The starting design was an antibody Fv that sat against a putative acyltransferase from Cyanobacteriota, covering a patch of helices and loops.

Target sequence: MPDVIIRIAQIPTEFPAIAAIRKTVFQEEQAVDPLLEFDGKDETSDHLIAYLNHQAVGTARIRYLDQQTAKIERLAVLSVARGQGIGRKMMEKALEVVASYNISEVIIHAQVYIKPLYQTLEFIEVGDIFIEAGIPHIEMRKKLK

Starting design: VH: QVQLQESGPGLVKPSETLSLTCTVSGFSLWGYMWHWVRQAPGKGLEWLGVIWLEDSTKYNTPFTSRLTISVDTSKNQFSLKLSSVTAADTAVYYCARSEDSALSHWGQGTLVTVSS VL: EIVLTQSPDFQSVTPKEKVTITCRASQSIGTGLHWYQQKPDQSPKLLIKHASTLESGIPSRFSGSGSGTDFTLTINSLEAEDAATYYCQQSLNLPVTFGQGTKLEIK

Predicted starting complex, target first:
């Protein structure tokens, strides 16, 4: 059975693994400029790390915009680990984490063609499609109890 | 507060290798991009290259055969080596950190003179 | 490679007057342009990021504008301490490039 572990990463110790995943997915696969991919917000954010059979394969970043609002961003899963629900499990863990901090609203900027995943997590589209890093995106929000 | 400080020899002989170190204090190296920029006397700024993560580098085209940028995370330092120097390499050398594409933090600069 | 061309190369200016420096990019860079001030024997100092965002601690007499290929740095009511060389910089794509610089001197 595959062993999947998703948890809050230990920073700075696990950041090299997180950064390697982001380099592969964003900088190499999606051609995001490394100068823009590192935006100076990593040190003040929570990071999730996903392990599949003891290998780091996924990450997400949780940024707290104010006392009631968080943004989940930088969701990435290595291609060898895709199709196993790891992305969904990371989003579920992220929602669990921010709820424990009394966050009442969560924001994402979803790539349009992966929007159905977020809809199953009860995120609602807000506003119009926009282009970010050459890829169509839509803002989506979820209110927490 | 992040602080950057360049160190290394101020005089280098022609054909030798110029070697500089930037010591970073106040912050770790992870999660940022680290640049070398130089300025010949009376001239403008010239970008040399950048390193992110221990082994990801990009060098300005004229320097690809002579320039190496490396990192020592245990000492919180990154370094520049420029081989086969000539008088044209005489300049003030700056290290800098960028985030969100802007070079927000700069070292004080160190003058390196290439002379016999 | 994206070439940045500044204008003018040099300007002799009078205190309290408005000063305008331009930067033109060889291709569109959106708002991915940054401005730096360099005083003699000092390292460059970031003034404006992303065309128009004033860096923390920079006086409000400095402002930036523009997008695409044409950008402007403005100093409203110049002060003597503003005598310096000014550089624009882009890093939309590597390699990072700088403009050639604009030197301001006080009359």
């Amino acid at each position: 059975m595959p062993d999947v572990i998703i948890r809050i990463a230990q920073i700075p110790t696990e950041f090299p693994a997180i950064a390697a995943i982001r380099k592969t997915v964003f900088q190499e696969e999606q051609a995001v400029d490394p100068l823009l991919e590192f935006d100076g917000k990593d040190e003040t954010s929570d990071h999730l790390i996903a392990y599949l059979n003891h290998q780091a394969v996924g990450t997400a970043r949780i940024r707290y915009l104010d006392q009631q609002t968080a943004k989940i961003e930088r969701l990435a899963v290595l291609s060898v680990a895709r199709g196993q629900g790891i992305g969904r499990k990371m989003m579920e863990k992220a929602l669990e984490v921010v709820a424990s901090y009394n966050i009442s609203e969560v924001i994402i900027h979803a790539q349009v063609y992966i929007k159905p995943l977020y809809q199953t997590l009860e995120f609602i589209e807000v506003g119009d499609i926009f282009i970010e890093a050459g890829i169509p995106h839509i803002e989506m929000r979820k209110k927490l109890k | 507060q992040v602080q950057l400080q360049e160190s290394g020899p101020g005089l280098v002989k022609p054909s030798e290798t110029l070697s500089l170190t930037c010591t970073v204090s106040g912050f770790s190296l992870w999660g940022y991009m680290w640049h070398w920029v130089r300025q010949a006397p009376g001239k403008g700024l010239e970008w040399l290259g950048v390193i992110w993560l221990e082994d990801s580098t990009k060098y300005n085209t004229p320097f690809t055969s002579r320039l190496t940028i490396s990192v020592d995370t245990s000492k919180n330092q990154f370094s520049l080596k420029l081989s086969s120097v000539t008088a044209a390499d005489t300049a003030v050398y700056y290290c800098a950190r960028s985030e969100d594409s802007a070079l927000s933090h700069w070292g004080q600069g160190t003058l390196v003179t290439v002379s016999s | 490679e994206i070439v940045l061309t500044q204008s003018p190369d040099f300007q002799s200016v009078t205190p309290k007057e408005k000063v305008t420096i331009t930067c033109r990019a060889s291709q569109s860079i959106g708002t991915g342009l940054h401005w730096y001030q360099q005083k003699p024997d000092q390292s460059p100092k970031l003034l404006i990021k992303h065309a128009s965002t004033l860096e923390s601690g920079i006086p409000s007499r400095f402002s930036g504008s523009g997008s695409g290929t044409d950008f402007t740095l403005t100093i409203n009511s110049l002060e003597a301490e503003d005598a310096a060389t000014y550089y624009c910089q882009q890093s939309l794509n590597l390699p990072v490039t700088f403009g050639q610089g604009t030197k301001l001197e006080i009359k």

Numbering is sequential along each chain. Heavy-chain Met33 and Trp52 and light-chain Leu94 covered a hydrophobic patch formed by target Pro34, Leu35 and Phe38. Heavy-chain Phe27, Trp30 and Tyr32 gathered around target Glu43, while CDR-H3 hydrogen-bonded to the target's backbone. Every structure and binding effect here was computed, not measured. Each trial was built on the best design so far, called the incumbent.

## Trial 1: light-chain Ser91→Gly

Light-chain Ser91, in CDR-L3, only grazed target Asp33 and Leu35. The swap was predicted to stabilize binding greatly, and the variant became the incumbent.

Gly91 made little contact itself, but light-chain Leu94 gained a backbone hydrogen bond to target Asp33 and packing against Pro34. Removing the side chain probably let the loop settle more snugly.

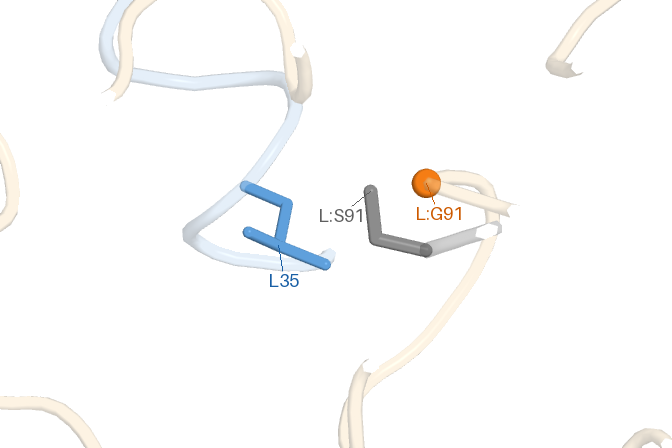
Light-chain Ser91→Gly, with the old residue in gray, the new in orange and target Leu35 in blue. Each close-up shows one of several predicted models, with close polar atoms joined by dashes; a bond that most other predictions lack is treated as absent in the text.

## Trial 2: heavy-chain Ser101→His, light-chain Leu92→Tyr

Heavy-chain Ser101, in CDR-H3, lay against target Leu35 and shared a backbone hydrogen bond with it. Light-chain Leu92 brushed target Asp33 and Leu36. Predicted binding deteriorated sharply versus the incumbent.

The variant could not be placed reliably. Either ring may have crowded the interface.

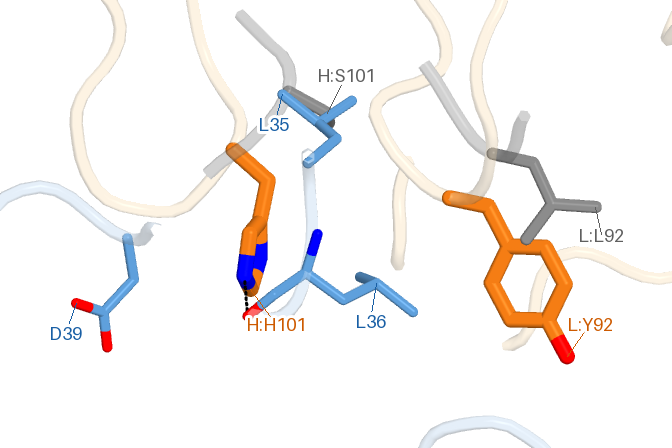
Heavy-chain Ser101→His and light-chain Leu92→Tyr, with target Leu35, Leu36 and Asp39.

## Trial 3: heavy-chain Ser101→Thr, light-chain Gly32→Leu

Heavy-chain Ser101 held target Leu35, while light-chain Gly32, in CDR-L1, had no consistent contact. This variant won on predicted affinity and became the incumbent.

Thr101 lost the backbone hydrogen bond but touched both target Leu35 and Leu36, and the new Leu32 also reached Leu36. Nearby, heavy-chain Asp100 gained a backbone hydrogen bond with target Asp39. Better burial of the two target leucines plausibly helped, though neither swap can take the credit alone.

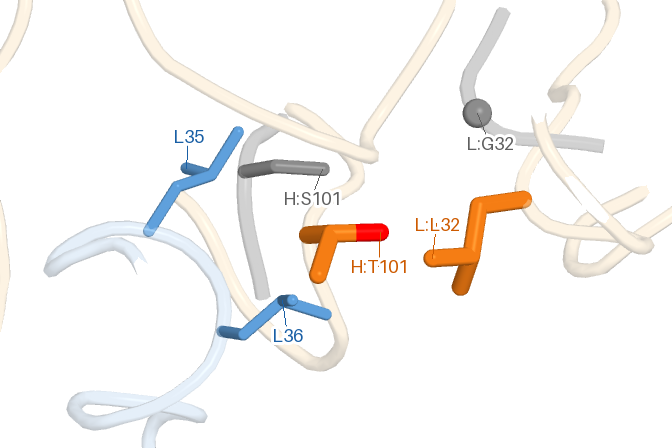
Heavy-chain Ser101→Thr and light-chain Gly32→Leu, with target Leu35 and Leu36.

## Trial 4: light-chain Leu32→Thr and Asn93→His

Light-chain Leu32 rested on target Leu36, and light-chain Asn93 on target Asp33. The variant's affinity was estimated to be far lower than the incumbent's.

No dependable pose emerged. The shorter, more polar threonine may have left Leu36 uncovered, but the histidine could also be responsible.

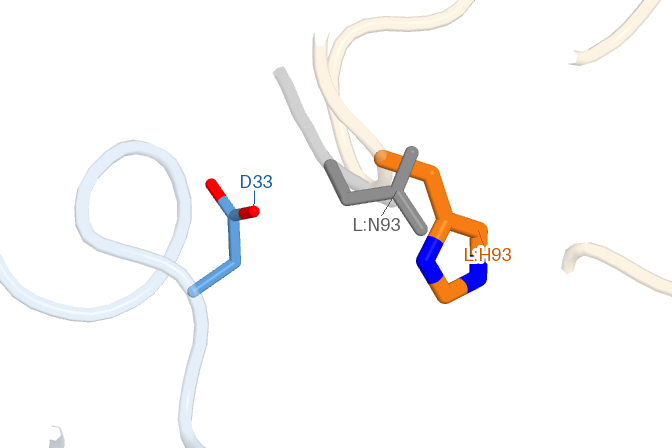
Light-chain Asn93→His beside target Asp33, with the variant laid onto the incumbent's pose.

## Trial 5: heavy-chain Asp100→Tyr, light-chain Gly91→Leu

Heavy-chain Asp100 formed a salt bridge with target Lys41 and a backbone hydrogen bond with the like-charged Asp39. Light-chain Gly91 skimmed target Leu35 and Leu36. The modelled grip loosened greatly.

The binding geometry was uncertain. Tyrosine cannot keep a salt bridge, and leucine may not fit where even serine seemed too large.

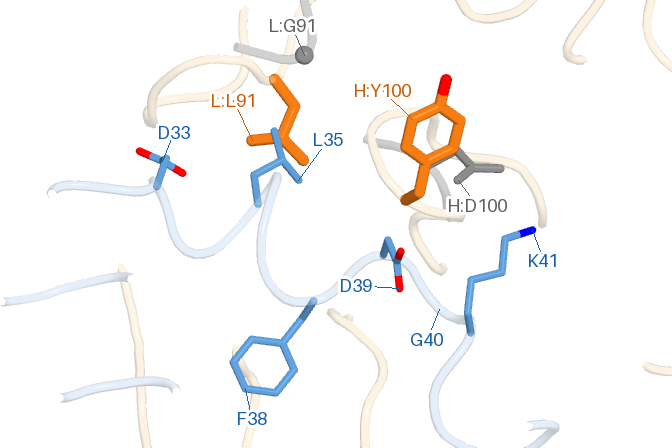
Heavy-chain Asp100→Tyr and light-chain Gly91→Leu laid onto the incumbent's pose, with target Asp33, Leu35, Phe38, Asp39, Gly40 and Lys41.

## Trial 6: heavy-chain Asp100→Glu, light-chain Asn93→Lys

Heavy-chain Asp100 sat near both target Lys41 and Asp39, and light-chain Asn93 touched target Asp33. The pair likely won on binding, by the prediction, and was carried forward.

Glu100 kept the backbone hydrogen bond and leaned on Lys41, without the salt bridge or the close approach of like charges. Lys93 still touched Asp33. Reduced repulsion and a positive charge near an acid are both plausible contributors.

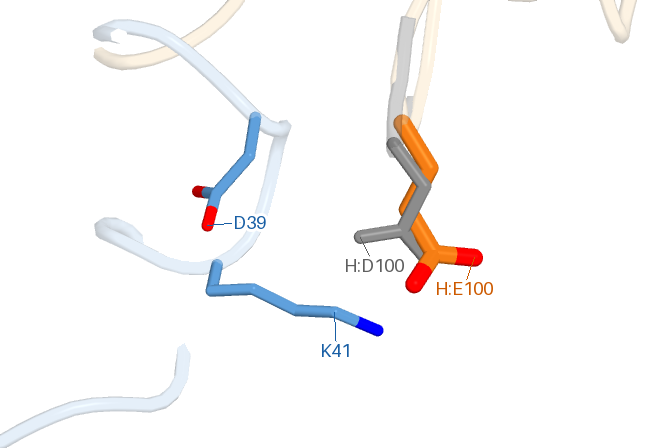
Heavy-chain Asp100→Glu, with target Asp39 and Lys41.

## Trial 7: light-chain Leu94→Asn

Light-chain Leu94 covered target Asp33, Pro34 and Leu35, with a backbone hydrogen bond to Asp33. The swap was computed to be strongly destabilizing for binding.

Asn94 added a hydrogen bond to Asp33 but let go of Pro34 and Leu35. The polar bond apparently could not replace the hydrophobic packing.

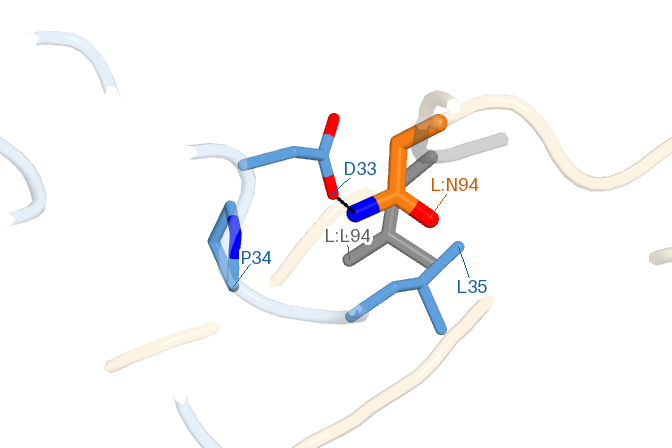
Light-chain Leu94→Asn, with target Asp33, Pro34 and Leu35.

## Trial 8: heavy-chain Thr101→Phe, light-chain Leu92→Asn

Heavy-chain Thr101 nestled against target Leu35 and Leu36, while light-chain Leu92 lightly met target Asp33 and Leu36. Predicted binding fell far below the incumbent's.

There was no trustworthy pose to inspect. As in trial 2, a ring at heavy-chain 101 may have been too bulky, but both trials also replaced light-chain Leu92.

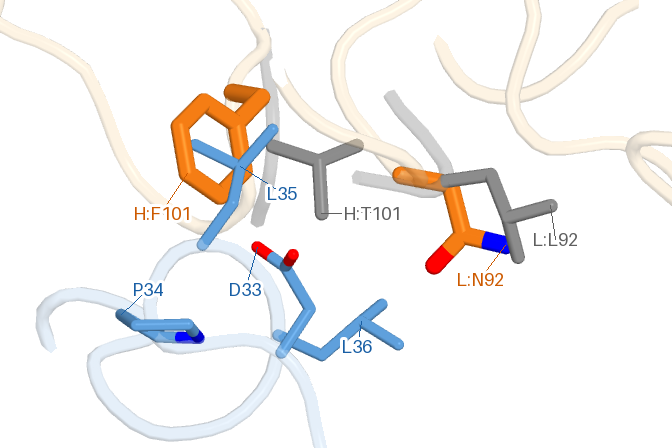
Heavy-chain Thr101→Phe and light-chain Leu92→Asn laid onto the incumbent's pose, with target Asp33, Pro34, Leu35 and Leu36.

## Trial 9: heavy-chain Ser28→Arg

Heavy-chain Ser28, in CDR-H1, just reached target Glu43. The variant roughly tied on predicted affinity, so the incumbent stayed.

Arg28 also only grazed Glu43 and formed no salt bridge, suggesting that this position was too peripheral for the charge to help.

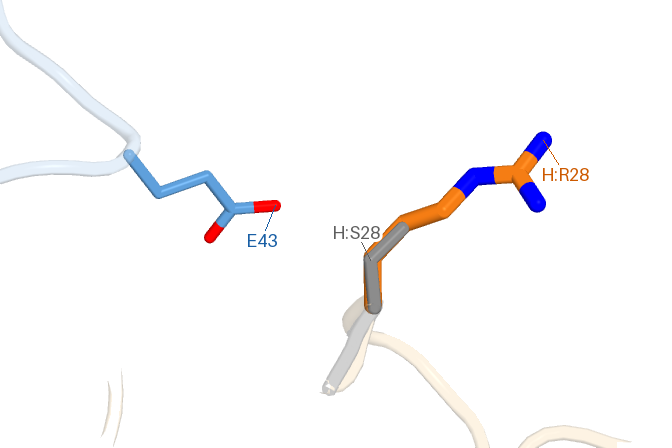
Heavy-chain Ser28→Arg, with target Glu43.

## Trial 10: heavy-chain His35→Val

Heavy-chain His35 made glancing contact with target Leu35. Affinity was estimated to be lower than the incumbent's.

Val35 had no lasting contact. Light-chain Val96 now met target Leu35, but heavy-chain Thr101 lost target Leu36, so the histidine may have supported the surrounding packing.

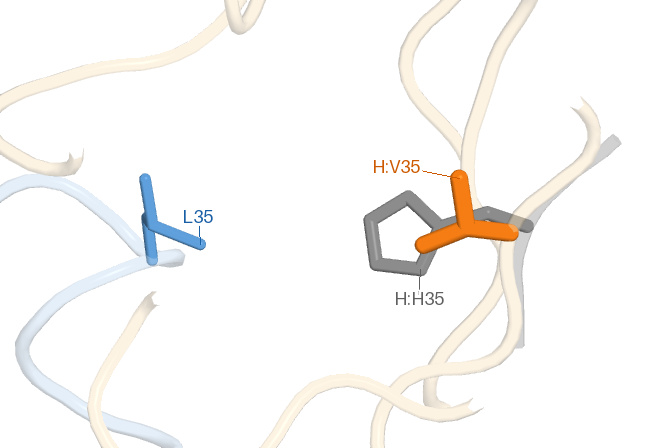
Heavy-chain His35→Val, with target Leu35.

## Trial 11: light-chain Leu94→Tyr

Light-chain Leu94 spanned target Asp33, Pro34 and Leu35. With tyrosine there, the predicted grip loosened greatly.

Tyr94 touched Leu35 and hydrogen-bonded to Asp33, but lost Pro34 and the backbone bond. Light-chain Lys93 and heavy-chain Glu100 lost their contacts too, suggesting that the larger ring shifted the whole fit.

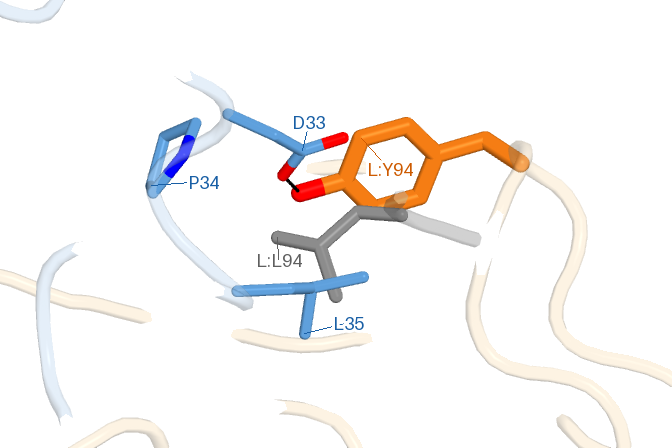
Light-chain Leu94→Tyr, with target Asp33, Pro34 and Leu35.

## Trial 12: heavy-chain Gly31→Asp

Heavy-chain Gly31, in CDR-H1, lay just within reach of target Phe15, Phe38, Gly40 and Asp42. Against the incumbent, the swap likely lost on binding, by a wide computed margin.

Asp31 pressed against target Phe15, Asp42 and Glu43 and hydrogen-bonded to the Glu43 backbone. Repulsion from those two acids probably outweighed the added contact.

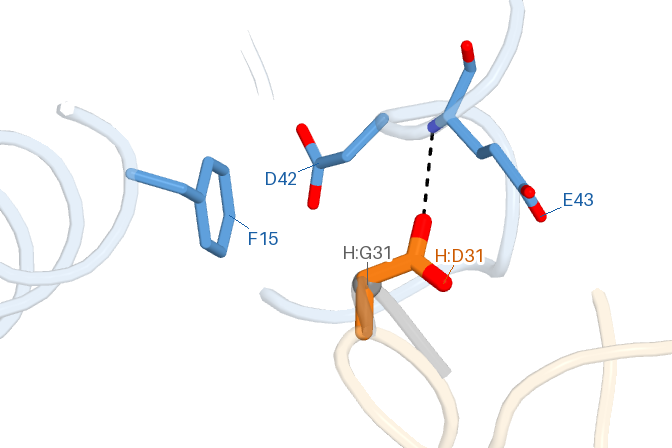
Heavy-chain Gly31→Asp, with target Phe15, Asp42 and Glu43.

## Trial 13: heavy-chain Met33→Leu and Thr101→Ser

Heavy-chain Met33 covered target Pro34, Leu35 and Phe38, and heavy-chain Thr101 met target Leu35 and Leu36. The pair was predicted to be about neutral for binding and was not kept.

Leu33 preserved methionine's contacts. Ser101 gave up Leu36 but regained its backbone bond with Leu35. Elsewhere, heavy-chain Glu100 lost its contacts while hydrogen bonds formed to target Lys23 and Gln27, so gains and losses may have cancelled.

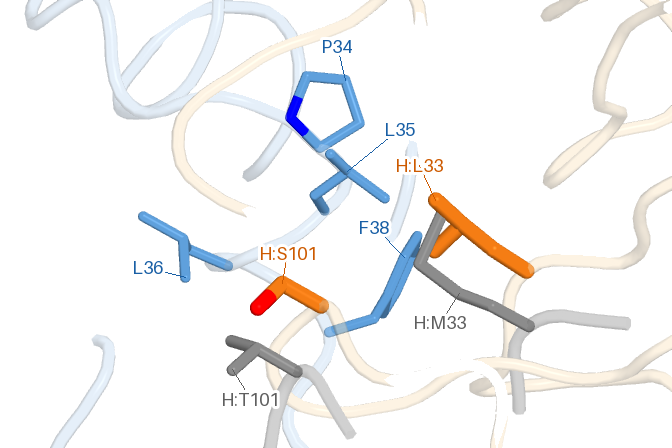
Heavy-chain Met33→Leu and Thr101→Ser, with target Pro34, Leu35, Leu36 and Phe38.

## Trial 14: light-chain Gly91→Ser

Light-chain Gly91 scarcely touched target Leu35 and Leu36. Restoring serine made predicted binding deteriorate sharply.

Ser91 made the same faint contacts, so these do not explain the drop. The result agreed with trial 1 and may reflect tight space or a backbone shape that suits glycine.

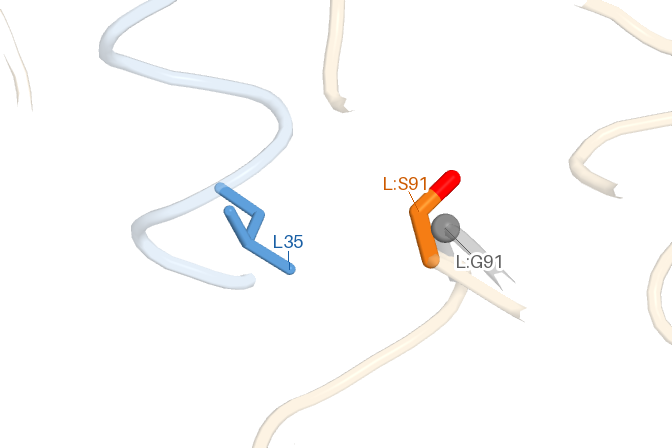
Light-chain Gly91→Ser, with target Leu35.

## Trial 15: heavy-chain Glu100→Gly, light-chain Leu92→Phe

Heavy-chain Glu100 bonded to the backbone of target Asp39 and rested on Lys41. Light-chain Leu92 brushed target Asp33 and Leu36. The variant lost heavily to the incumbent on predicted affinity.

Gly100 kept the backbone bond but lost Lys41, while Phe92 added no contact. Lost packing or a floppier CDR-H3 could explain this, although the phenylalanine may have contributed.

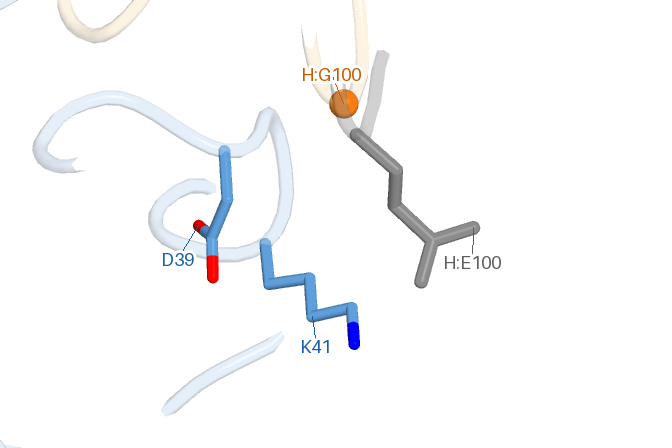
Heavy-chain Glu100→Gly, with target Asp39 and Lys41.

## The overall best

The design from trial 6 ranked best, with predicted binding far better than the start's. It carried heavy-chain Asp100→Glu and Ser101→Thr, plus light-chain Gly32→Leu, Ser91→Gly and Asn93→Lys.

Final design: VH: QVQLQESGPGLVKPSETLSLTCTVSGFSLWGYMWHWVRQAPGKGLEWLGVIWLEDSTKYNTPFTSRLTISVDTSKNQFSLKLSSVTAADTAVYYCARSEETALSHWGQGTLVTVSS VL: EIVLTQSPDFQSVTPKEKVTITCRASQSIGTLLHWYQQKPDQSPKLLIKHASTLESGIPSRFSGSGSGTDFTLTINSLEAEDAATYYCQQGLKLPVTFGQGTKLEIK

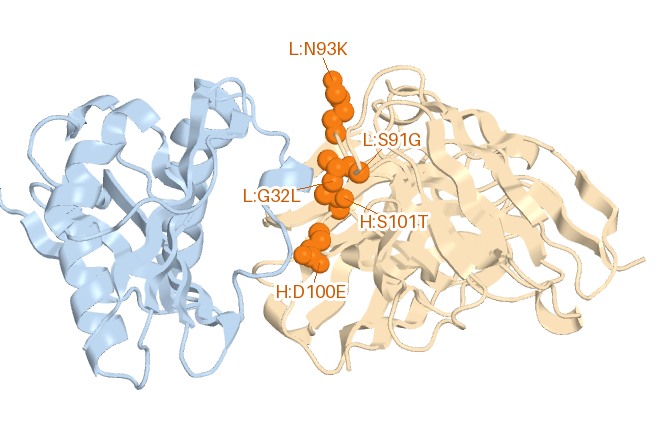
The final complex, with the target pale blue, the binder pale orange and the side chains that differ from the start as orange spheres.

## What this target wants

The predictions favored modest, mostly aliphatic side chains around target Pro34, Leu35, Leu36 and Phe38. The clearest preferences were leucine at light-chain 94 and glycine at light-chain 91, with heavy-chain His35 also worth keeping. Paired swaps supported leucine at light-chain 32, methionine or leucine at heavy-chain 33, and threonine or serine at heavy-chain 101. Heavy-chain Phe27, Trp30, Tyr32, Trp52 and Leu53 supplied further packing but were never varied.

Along the target's charged stretch, the predictions favored heavy-chain Glu100, reaching target Asp39 and Lys41, together with light-chain Lys93 beside target Asp33. They argued against an acid at heavy-chain 31 and against asparagine or tyrosine at light-chain 94. Rings at heavy-chain 101, tyrosine or glycine at heavy-chain 100, and replacements for light-chain Leu92 also looked risky, though each was tested only alongside another swap.